Scientist: The target is a transthyretin-like family protein from Rhabditida, possibly a single domain of it: MMSGNRILLFCTMRILTYRHYVLYSFYLLLSLVSATAAFRTQSAAVKGVLMCGDKPLADTKVKLWDNDAGPDLDDLLEEGHTDSQGRFHLSGHTSELTTIDPILKIYHDCDDGIMPCQRKVSFIIPDSYVSSGGTPTKTFDIGTVNMQIVFKAEERDCLNR

The starting binder is a nanobody, numbered sequentially like the target: QVQLQESGGGLVQAGGSLRLSCATSTHLDDIKRVAWFRQAPGKEREFVAVLIWGSGYTDYANSVKNRFTISRDNAKNTVYLQMNSLKPEDTAVYYCAASLEAGYGSDVEEYDNWGQGTQVTVSS

Predicted structure:
């Protein structure tokens, strides 16, 4: 009669050990994924001067995004405004598994009169200006840009996205 | 709230050097920009130098380029202005200012956190 209880105990112990092994393997896989994700901290910086004709385009919203593969998946890295001379400087960082795709977006009203919403112009930042780690080692300078120019791919934006 | 305290001002002969310090009550990681401004008697406050925290980018007024250097020490929560080859025209009260907002930041109006100032006097 004692052998039946010992057989049941061995069966239950093996089942419990199997569940712990599966949980352990799952946690080990999760920790490995988390550790590799931390290797991909990347940064970018961008600067420039915005003009509307011969006048500085002051107090103009600028945003630095990481342009992800899907609509509405873009991550905002930093935002700011131009100064009284139309100058701006943005920098930011994020963690991705692949090289980030930084894009500068400018939301402005140059030569827009009373039109609702703003003109939106985008500048792709070259991959060679992406740095490893949280501090950029280079800054992409777009130079002095006259925003009176109508860019073929520019949009109208009511949400500053 | 960011509190700023300047130090290191004083009297110096033309051609001499001074190092100003700006101690902050907040970890510098929360600050987006730190700038130095100066005000001579009877004049408006003018831009001297800026340090942009995220990128480490620095810029200077034309009148001080190649003579002044802005730098930081994160361990001490302190920003410095090294002033070399000083001229009588550099005589002013020097202010540090900080902003928690991103931007370029050479305009006085973009800063809402100011120190009380330190006097620099350059004798001929």
């Amino acid at each position: 009669m004692m052998s039946g209880n010992r057989i049941l105990l061995f069966c239950t112990m093996r089942i419990l050990t199997y569940r712990h092994y599966v949980l352990y393997s799952f946690y080990l896989l999760l920790s490995l994924v988390s550790a590799t994700a931390a290797f991909r901290t990347q940064s970018a910086a961008v600067k420039g001067v915005l003009m509307c004709g011969d006048k500085p385009l002051a107090d103009t919203k600028v945003k630095l995004w990481d342009n992800d593969a899907g609509p509405d998946l873009d991550d905002l890295l930093e935002e700011g405004h131009t100064d009284s001379q139309g100058r701006f400087h943005l920098s930011g960082h994020t963690s991705e598994l692949t090289t980030i795709d930084p894009i500068l977006k400018i939301y402005h009203d140059c030569d827009d009169g009373i039109m609702p919403c703003q003109r939106k112009v985008s500048f792709i930042i070259p991959d060679s200006y992406v740095s490893s780690g949280g501090t950029p080692t280079k800054t992409f300078d777009i130079g002095t840009v006259n925003m009176q120019i109508v860019f073929k791919a520019e949009e109208r934006d009511c949400l500053n996205r | 709230q960011v509190q700023l305290q300047e130090s290191g001002g004083g009297l110096v002969q033309a051609g001499g050097s001074l190092r100003l310090s700006c101690a902050t009550s907040t970890h510098l990681d929360d600050i987006k920009r730190v700038a130095w401004f100066r005000q001579a008697p009877g004049k408006e406050r003018e831009f001297v130098a800026v340090l942009i925290w995220g990128s480490g980018y620095t810029d200077y007024a034309n009148s001080v380029k190649n003579r002044f250097t802005i730098s930081r020490d994160n361990a001490k929560n302190t920003v410095y202005l090294q002033m070399n080859s000083l001229k009588p025209e550099d005589t002013a009260v020097y202010y540090c200012a900080a902003s928690l907002e991103a931007g370029y930041g050479s305009d006085v109006e973009e800063y809402d956190n100011w120190g009380q100032g330190t006097q620099v006097t350059v004798s001929s």

Every structure and effect discussed here comes from computational prediction, not from measurement.

In which direction do the binder swaps alanine 102 to leucine and tyrosine 104 to phenylalanine push predicted binding?

Colleague: Sharply downward. In the starting design, our parent, these CDR3 residues both meet the target: Ala102 rests against its Glu78, and Tyr104 lies over its Asp83, Arg87 and Phe88. The variant has no reliable placement. Leucine may crowd the site, or the polar surroundings may favor tyrosine's hydroxyl.

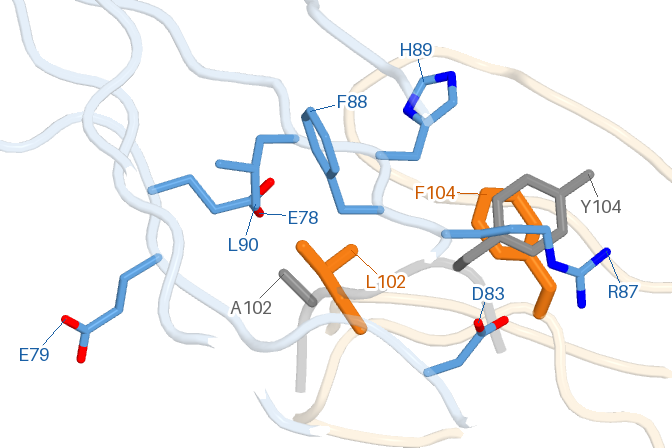
Alanine 102 to leucine and tyrosine 104 to phenylalanine near target Glu78, Asp83, Arg87 and Phe88, with old side chains gray, new ones orange and target residues blue. These views use one predicted model apiece and draw its polar contacts as dashes; the description keeps to bonds found in a majority of the models.

Scientist: Are aspartate 107 to leucine and glutamate 110 to tyrosine tolerated without loss of affinity?

Colleague: No, much of the predicted affinity is lost. Both acids sit near the target's negatively charged Asp83, so removing them might seem helpful. But Asp107 also hydrogen-bonds to target Ser84, including its backbone, which leucine's side chain cannot do. That may matter more, though the variant's position is too uncertain to tell.

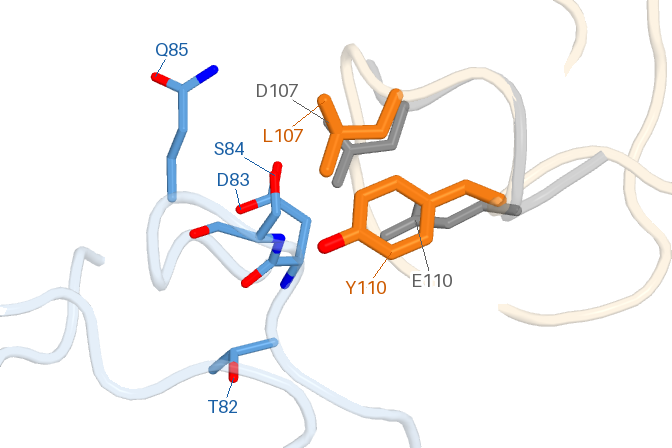
Aspartate 107 to leucine and glutamate 110 to tyrosine, overlaid on the parent's pose near target Asp83 and Ser84.

Scientist: Do tyrosine 57 to lysine and alanine 102 to glutamine improve complementarity with the target?

Colleague: No, predicted binding worsens greatly, with no dependable docking. Tyr57, in CDR2, leans on the target's His89 and Lys47 and hydrogen-bonds to the latter. Lysine removes the ring and could repel Lys47, while glutamine again enlarges position 102.

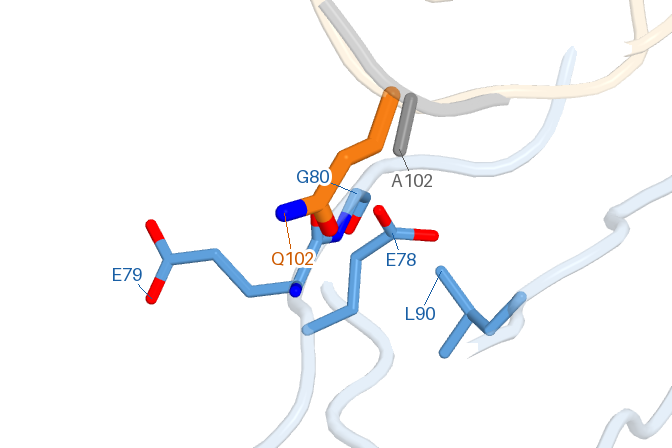
Alanine 102 to glutamine, overlaid on the parent's pose beside target Glu78, Glu79 and Gly80.

Scientist: Hypothetically, would isoleucine 52 to phenylalanine and glycine 54 to arginine make this binder worse or better?

Colleague: Far worse, by prediction. In the parent's CDR2, Ile52 contacts target His89, and Gly54 only grazes target Ser91, Thr135 and Pro136. No convincing complex emerges. The loop may need glycine's small size or backbone freedom, but the two swaps can't be separated here.

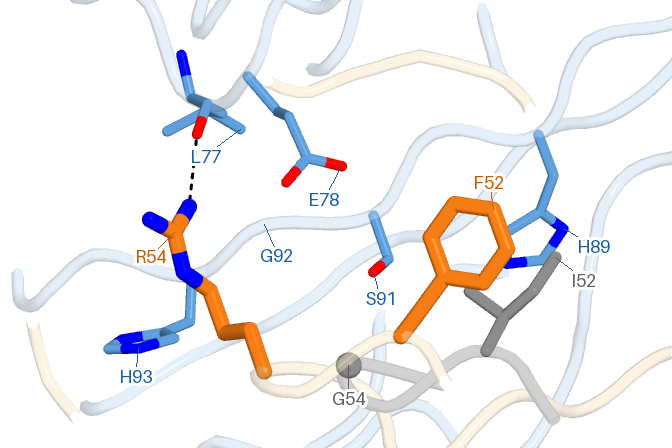
Isoleucine 52 to phenylalanine and glycine 54 to arginine, near target Glu78, His89 and Ser91.

Scientist: Is the interaction likely to be reinforced by tyrosine 57 to arginine and aspartate 107 to proline?

Colleague: No, it is predicted to be badly undermined, leaving the binder's placement unresolved. Arginine puts a positive charge where Tyr57 meets target Lys47. Proline lacks the carboxylate that suits target Ser84, and it constrains the backbone. Either could be responsible.

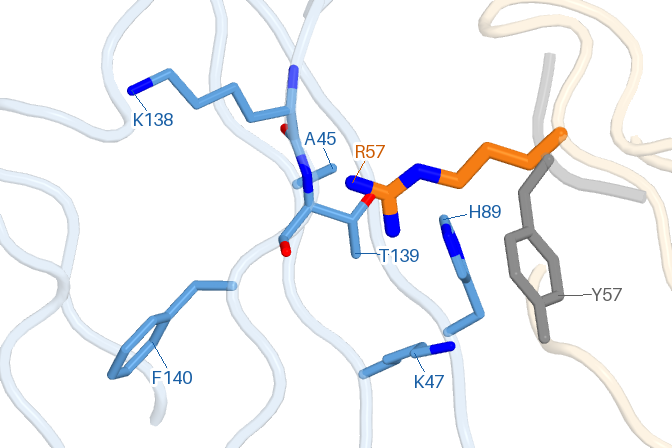
Tyrosine 57 to arginine, overlaid on the parent's pose near target Lys47 and His89.

Scientist: Would serine 55 to alanine and tyrosine 57 to glutamate likely compromise the binder's hold?

Colleague: Yes, the predicted hold weakens, though less drastically than in the earlier designs. Ser55 sits against target Pro136, and alanine removes its hydroxyl. Glutamate could in principle pair with target Lys47, yet no trustworthy arrangement appears. Designs with either charge at 57 fall behind, which suggests the ring against target His89 matters.

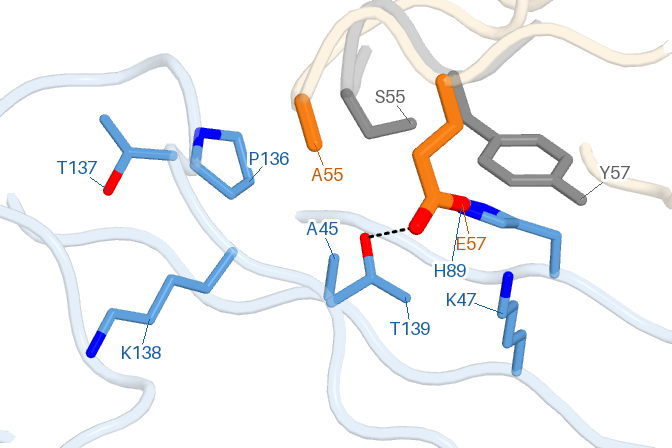
Serine 55 to alanine and tyrosine 57 to glutamate, near target Lys47, His89 and Pro136.

Scientist: Which way do glycine 54 to glutamate and tyrosine 104 to phenylalanine move binding?

Colleague: Steeply down, in the prediction, and the docking is uncertain. Glutamate adds bulk and charge at Gly54's glancing contact with the target. Phenylalanine keeps a ring for target Phe88 but has no hydroxyl to suit nearby Asp83 and Arg87. It has now appeared in two poor designs, though never alone.

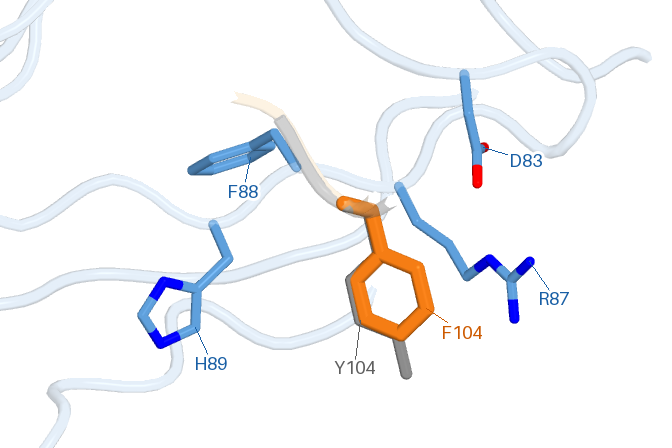
Tyrosine 104 to phenylalanine, beside target Asp83, Arg87, Phe88 and His89.

Scientist: Can the binder take glycine 54 to arginine and tyrosine 104 to tryptophan without losing affinity?

Colleague: No, predicted affinity falls a long way, and the binder finds no settled position. Tryptophan's larger ring may not fit Tyr104's place over target Asp83, Arg87 and Phe88. However, arginine at 54 also features in an earlier loss and could account for this one.

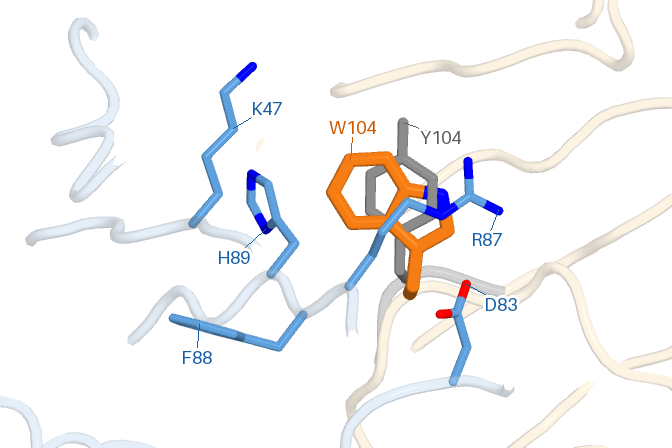
Tyrosine 104 to tryptophan, near target Asp83, Arg87, Phe88 and His89.

Scientist: Do isoleucine 52 to glutamine and serine 106 to aspartate give a better fit to the target?

Colleague: No, computed binding is much worse. Glutamine makes the side chain facing target His89 polar. Ser106 hydrogen-bonds to the target's Asp83 and Arg87, and a short acid there might repel the first even while attracting the second. Without a credible complex, that remains conjecture.

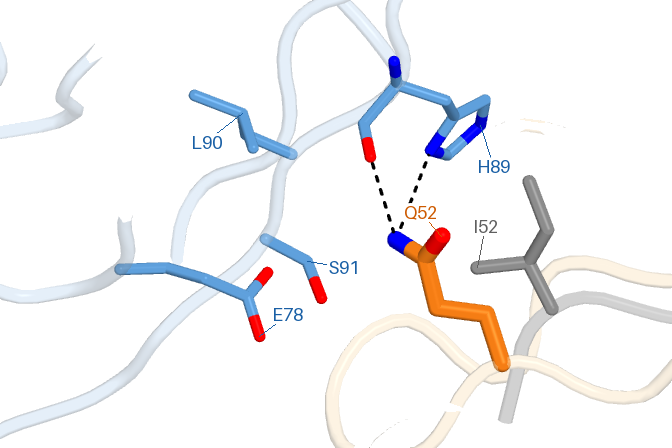
Isoleucine 52 to glutamine, near target Glu78, His89 and Ser91.

Scientist: Would glycine 54 to aspartate and serine 106 to glutamate leave the binder better or worse off?

Colleague: Much worse off, with no clear predicted binding mode. Glutamate replaces the hydroxyl that bridges target Asp83 and Arg87. Aspartate takes away Gly54's flexibility near target Ser91, and every design altering that glycine so far fares badly.

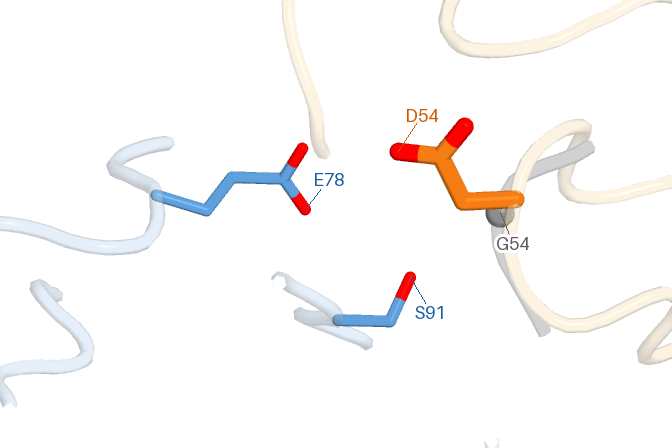
Glycine 54 to aspartate, near target Glu78 and Ser91.

Scientist: Are isoleucine 52 to leucine and alanine 102 to leucine likely to strengthen the interaction?

Colleague: No, they are predicted to weaken it severely, and the placement becomes unreliable. The first only moves a branch in the side chain touching target His89. The second adds bulk beside target Glu78. All three designs enlarging 102 do poorly, so I suspect limited room there.

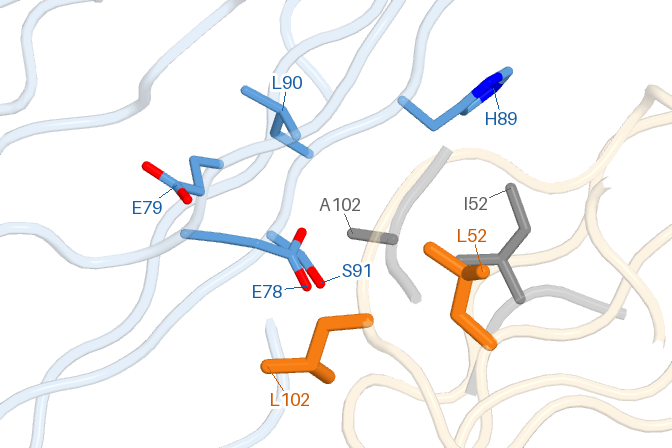
Isoleucine 52 to leucine and alanine 102 to leucine, near target Glu78, Glu79 and His89.

Scientist: Would serine 106 to glutamate and glutamate 110 to histidine loosen the binder's grip?

Colleague: Unlikely; the predicted grip stays about the same. Glu106 gives up serine's hydrogen bonds but lies along target Arg87, forms a salt bridge with it and hydrogen-bonds to target Gln85. His110 still touches target Asp83, without the like charge. The binder's Ser55 also gains a backbone hydrogen bond to target Ser91.

The gains and losses seem to cancel, so the parent stays. Since glutamate can fit at 106, its earlier poor showing points more toward the accompanying swap at 54.

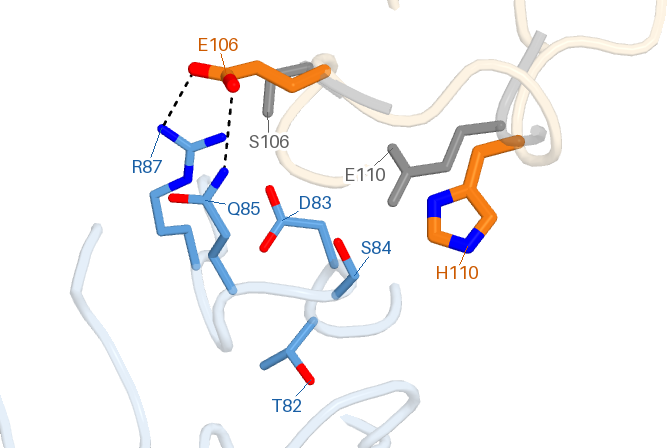
Serine 106 to glutamate and glutamate 110 to histidine, beside target Asp83, Gln85 and Arg87.

Scientist: Where do aspartate 107 to asparagine and valine 108 to proline send predicted binding?

Colleague: Far downward, with no firm docking. Asparagine could still hydrogen-bond to target Ser84 while dropping the charge near target Asp83, but perhaps the carboxylate is the better acceptor. Val108 has no consistent target contact, so proline there would more likely act by distorting CDR3.

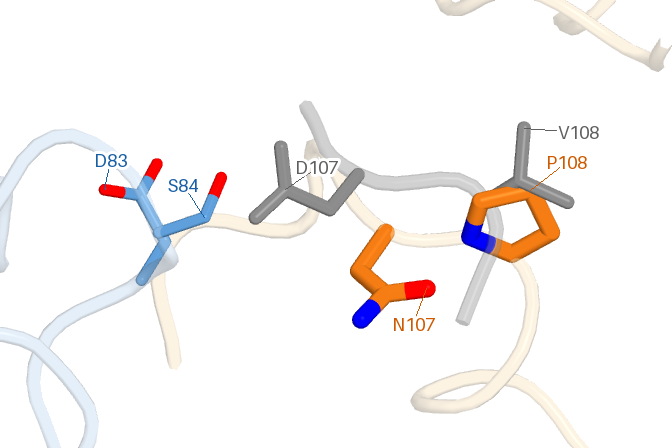
Aspartate 107 to asparagine and valine 108 to proline, near target Asp83 and Ser84.

Scientist: Does affinity survive glycine 54 to phenylalanine and glycine 103 to glutamine?

Colleague: No, the predicted loss is large, and the complex is poorly defined. Gly103 only brushes the target's His81 and His89, so glutamine might be too long there. But positive, negative and now aromatic replacements of Gly54 all accompany losses, so 103 may not be the cause.

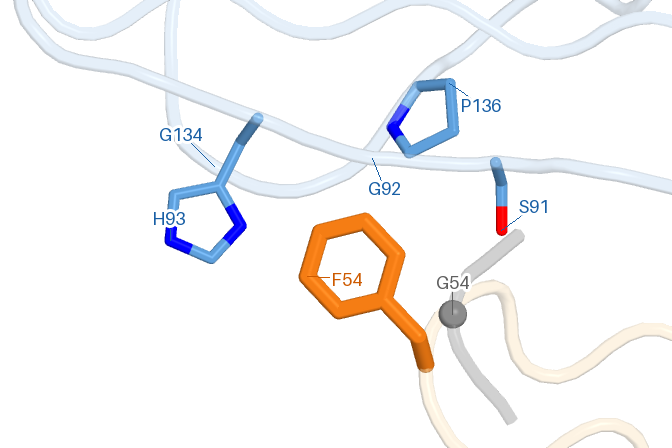
Glycine 54 to phenylalanine, near target Ser91, His93 and Pro136.

Scientist: Do lysine 32 to arginine, isoleucine 52 to phenylalanine and alanine 102 to glycine make the surfaces more complementary?

Colleague: Yes, predicted binding improves, and this becomes the parent. Arg32, in CDR1, keeps the salt bridge to target Glu78, and Phe52 still meets target His89. Gly102 trades alanine's contact with Glu78 for a hydrogen bond between its backbone and that of target Glu79. The binder's Gly103 pairs similarly with the backbone of His89, and Tyr104 now touches that histidine too.

Losing the methyl may let CDR3 settle closer to the target's strands, though no single swap can take the credit. Phenylalanine is evidently acceptable at 52, casting further suspicion on its earlier partner, Arg54.

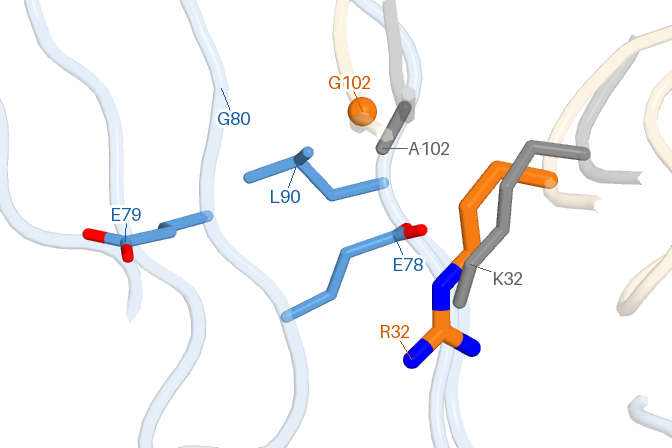
Alanine 102 to glycine and lysine 32 to arginine, beside target Glu78, Glu79 and Gly80.

Scientist: From this parent, would arginine 32 to lysine and glycine 103 to asparagine be worse or better?

Colleague: Better, by prediction, so both are carried forward. The restored Lys32 keeps the salt bridge to target Glu78. Asn103 hydrogen-bonds to the backbone of target His81, replacing glycine's backbone bond to target His89. The binder's Arg33 now reaches His89's backbone and also forms a salt bridge with Glu78.

Elsewhere, the binder's Ser55 and Tyr57 lose their hydrogen bonds to His89 and Lys47 respectively, while its Glu110 no longer sits close to target Asp83. The added positive charge at Glu78 and reduced repulsion plausibly outweigh the lost bonds.

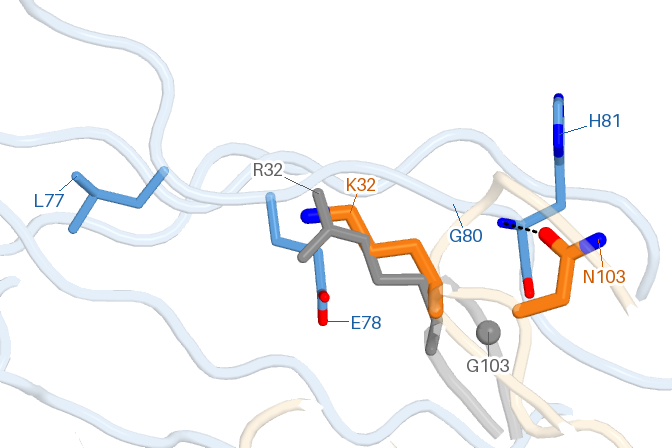
Glycine 103 to asparagine and arginine 32 to lysine, near target Glu78, Gly80 and His81.

Scientist: Is the interaction likely to be reinforced by phenylalanine 52 to glycine and tryptophan 53 to leucine?

Colleague: Yes, it is predicted to be reinforced, and both swaps stay. Position 52 loses its contact with target His89, and neither residue at 53 touches the target consistently, so their own contacts don't explain the gain. Smaller side chains may let the binder reseat: its Lys32 now also presses against target Glu78, and its Ser55 gains a backbone hydrogen bond to target Ser91.

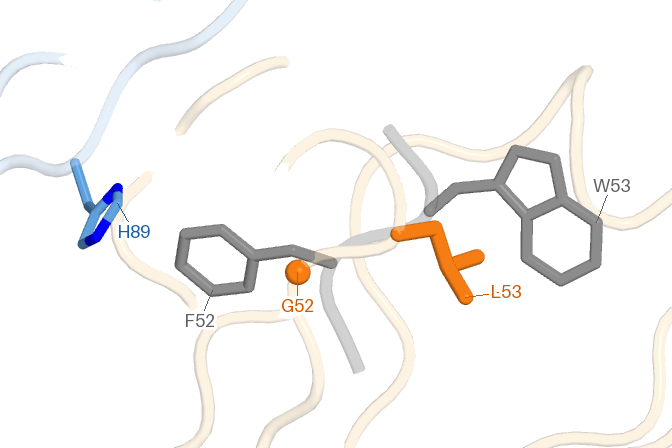
Phenylalanine 52 to glycine and tryptophan 53 to leucine, near target His89.

Scientist: Which design is best overall?

Colleague: That last one, with a confidently modelled interface and far better predicted binding than the start. It carries Gly52, Leu53, Gly102 and Asn103: QVQLQESGGGLVQAGGSLRLSCATSTHLDDIKRVAWFRQAPGKEREFVAVLGLGSGYTDYANSVKNRFTISRDNAKNTVYLQMNSLKPEDTAVYYCAASLEGNYGSDVEEYDNWGQGTQVTVSS

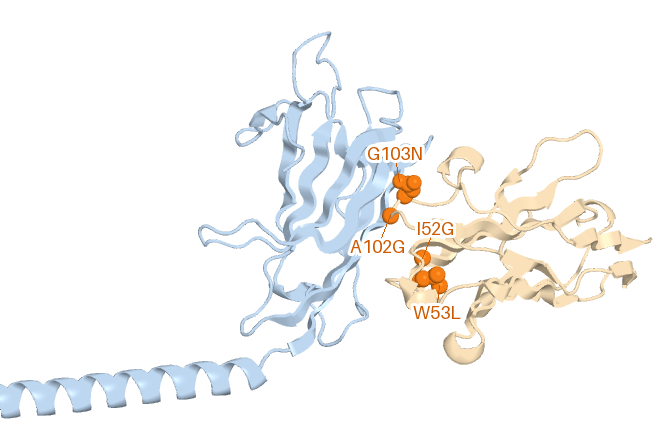
The final complex, with the target pale blue, the binder pale orange and side chains that differ from the start as orange spheres.

Scientist: What does this target want from a binder?

Colleague: The predictions favor polar partners for its strands, including their backbone. Binder Lys32 and Arg33 supply positive charge for target Glu78, and binder Asp59 supplies negative charge for target Arg87. Glycine at 102 and a short amide at 103 suit the backbone of target Glu79 and His81. Tyrosines at 57 and 104 lie against target His89, with Tyr104 also covering Asp83, Arg87 and Phe88. Ser55, Ser106 and Asp107 hydrogen-bond to the target around Ser91, Arg87 and Ser84 respectively, although glutamate can serve at 106.

They disfavor enlarging 102, putting a charge at 57, and replacing Gly54, Tyr104 or Asp107, whereas 52 and 53 need no large side chain. Since swaps always come in combination, each warning about a single position remains an inference.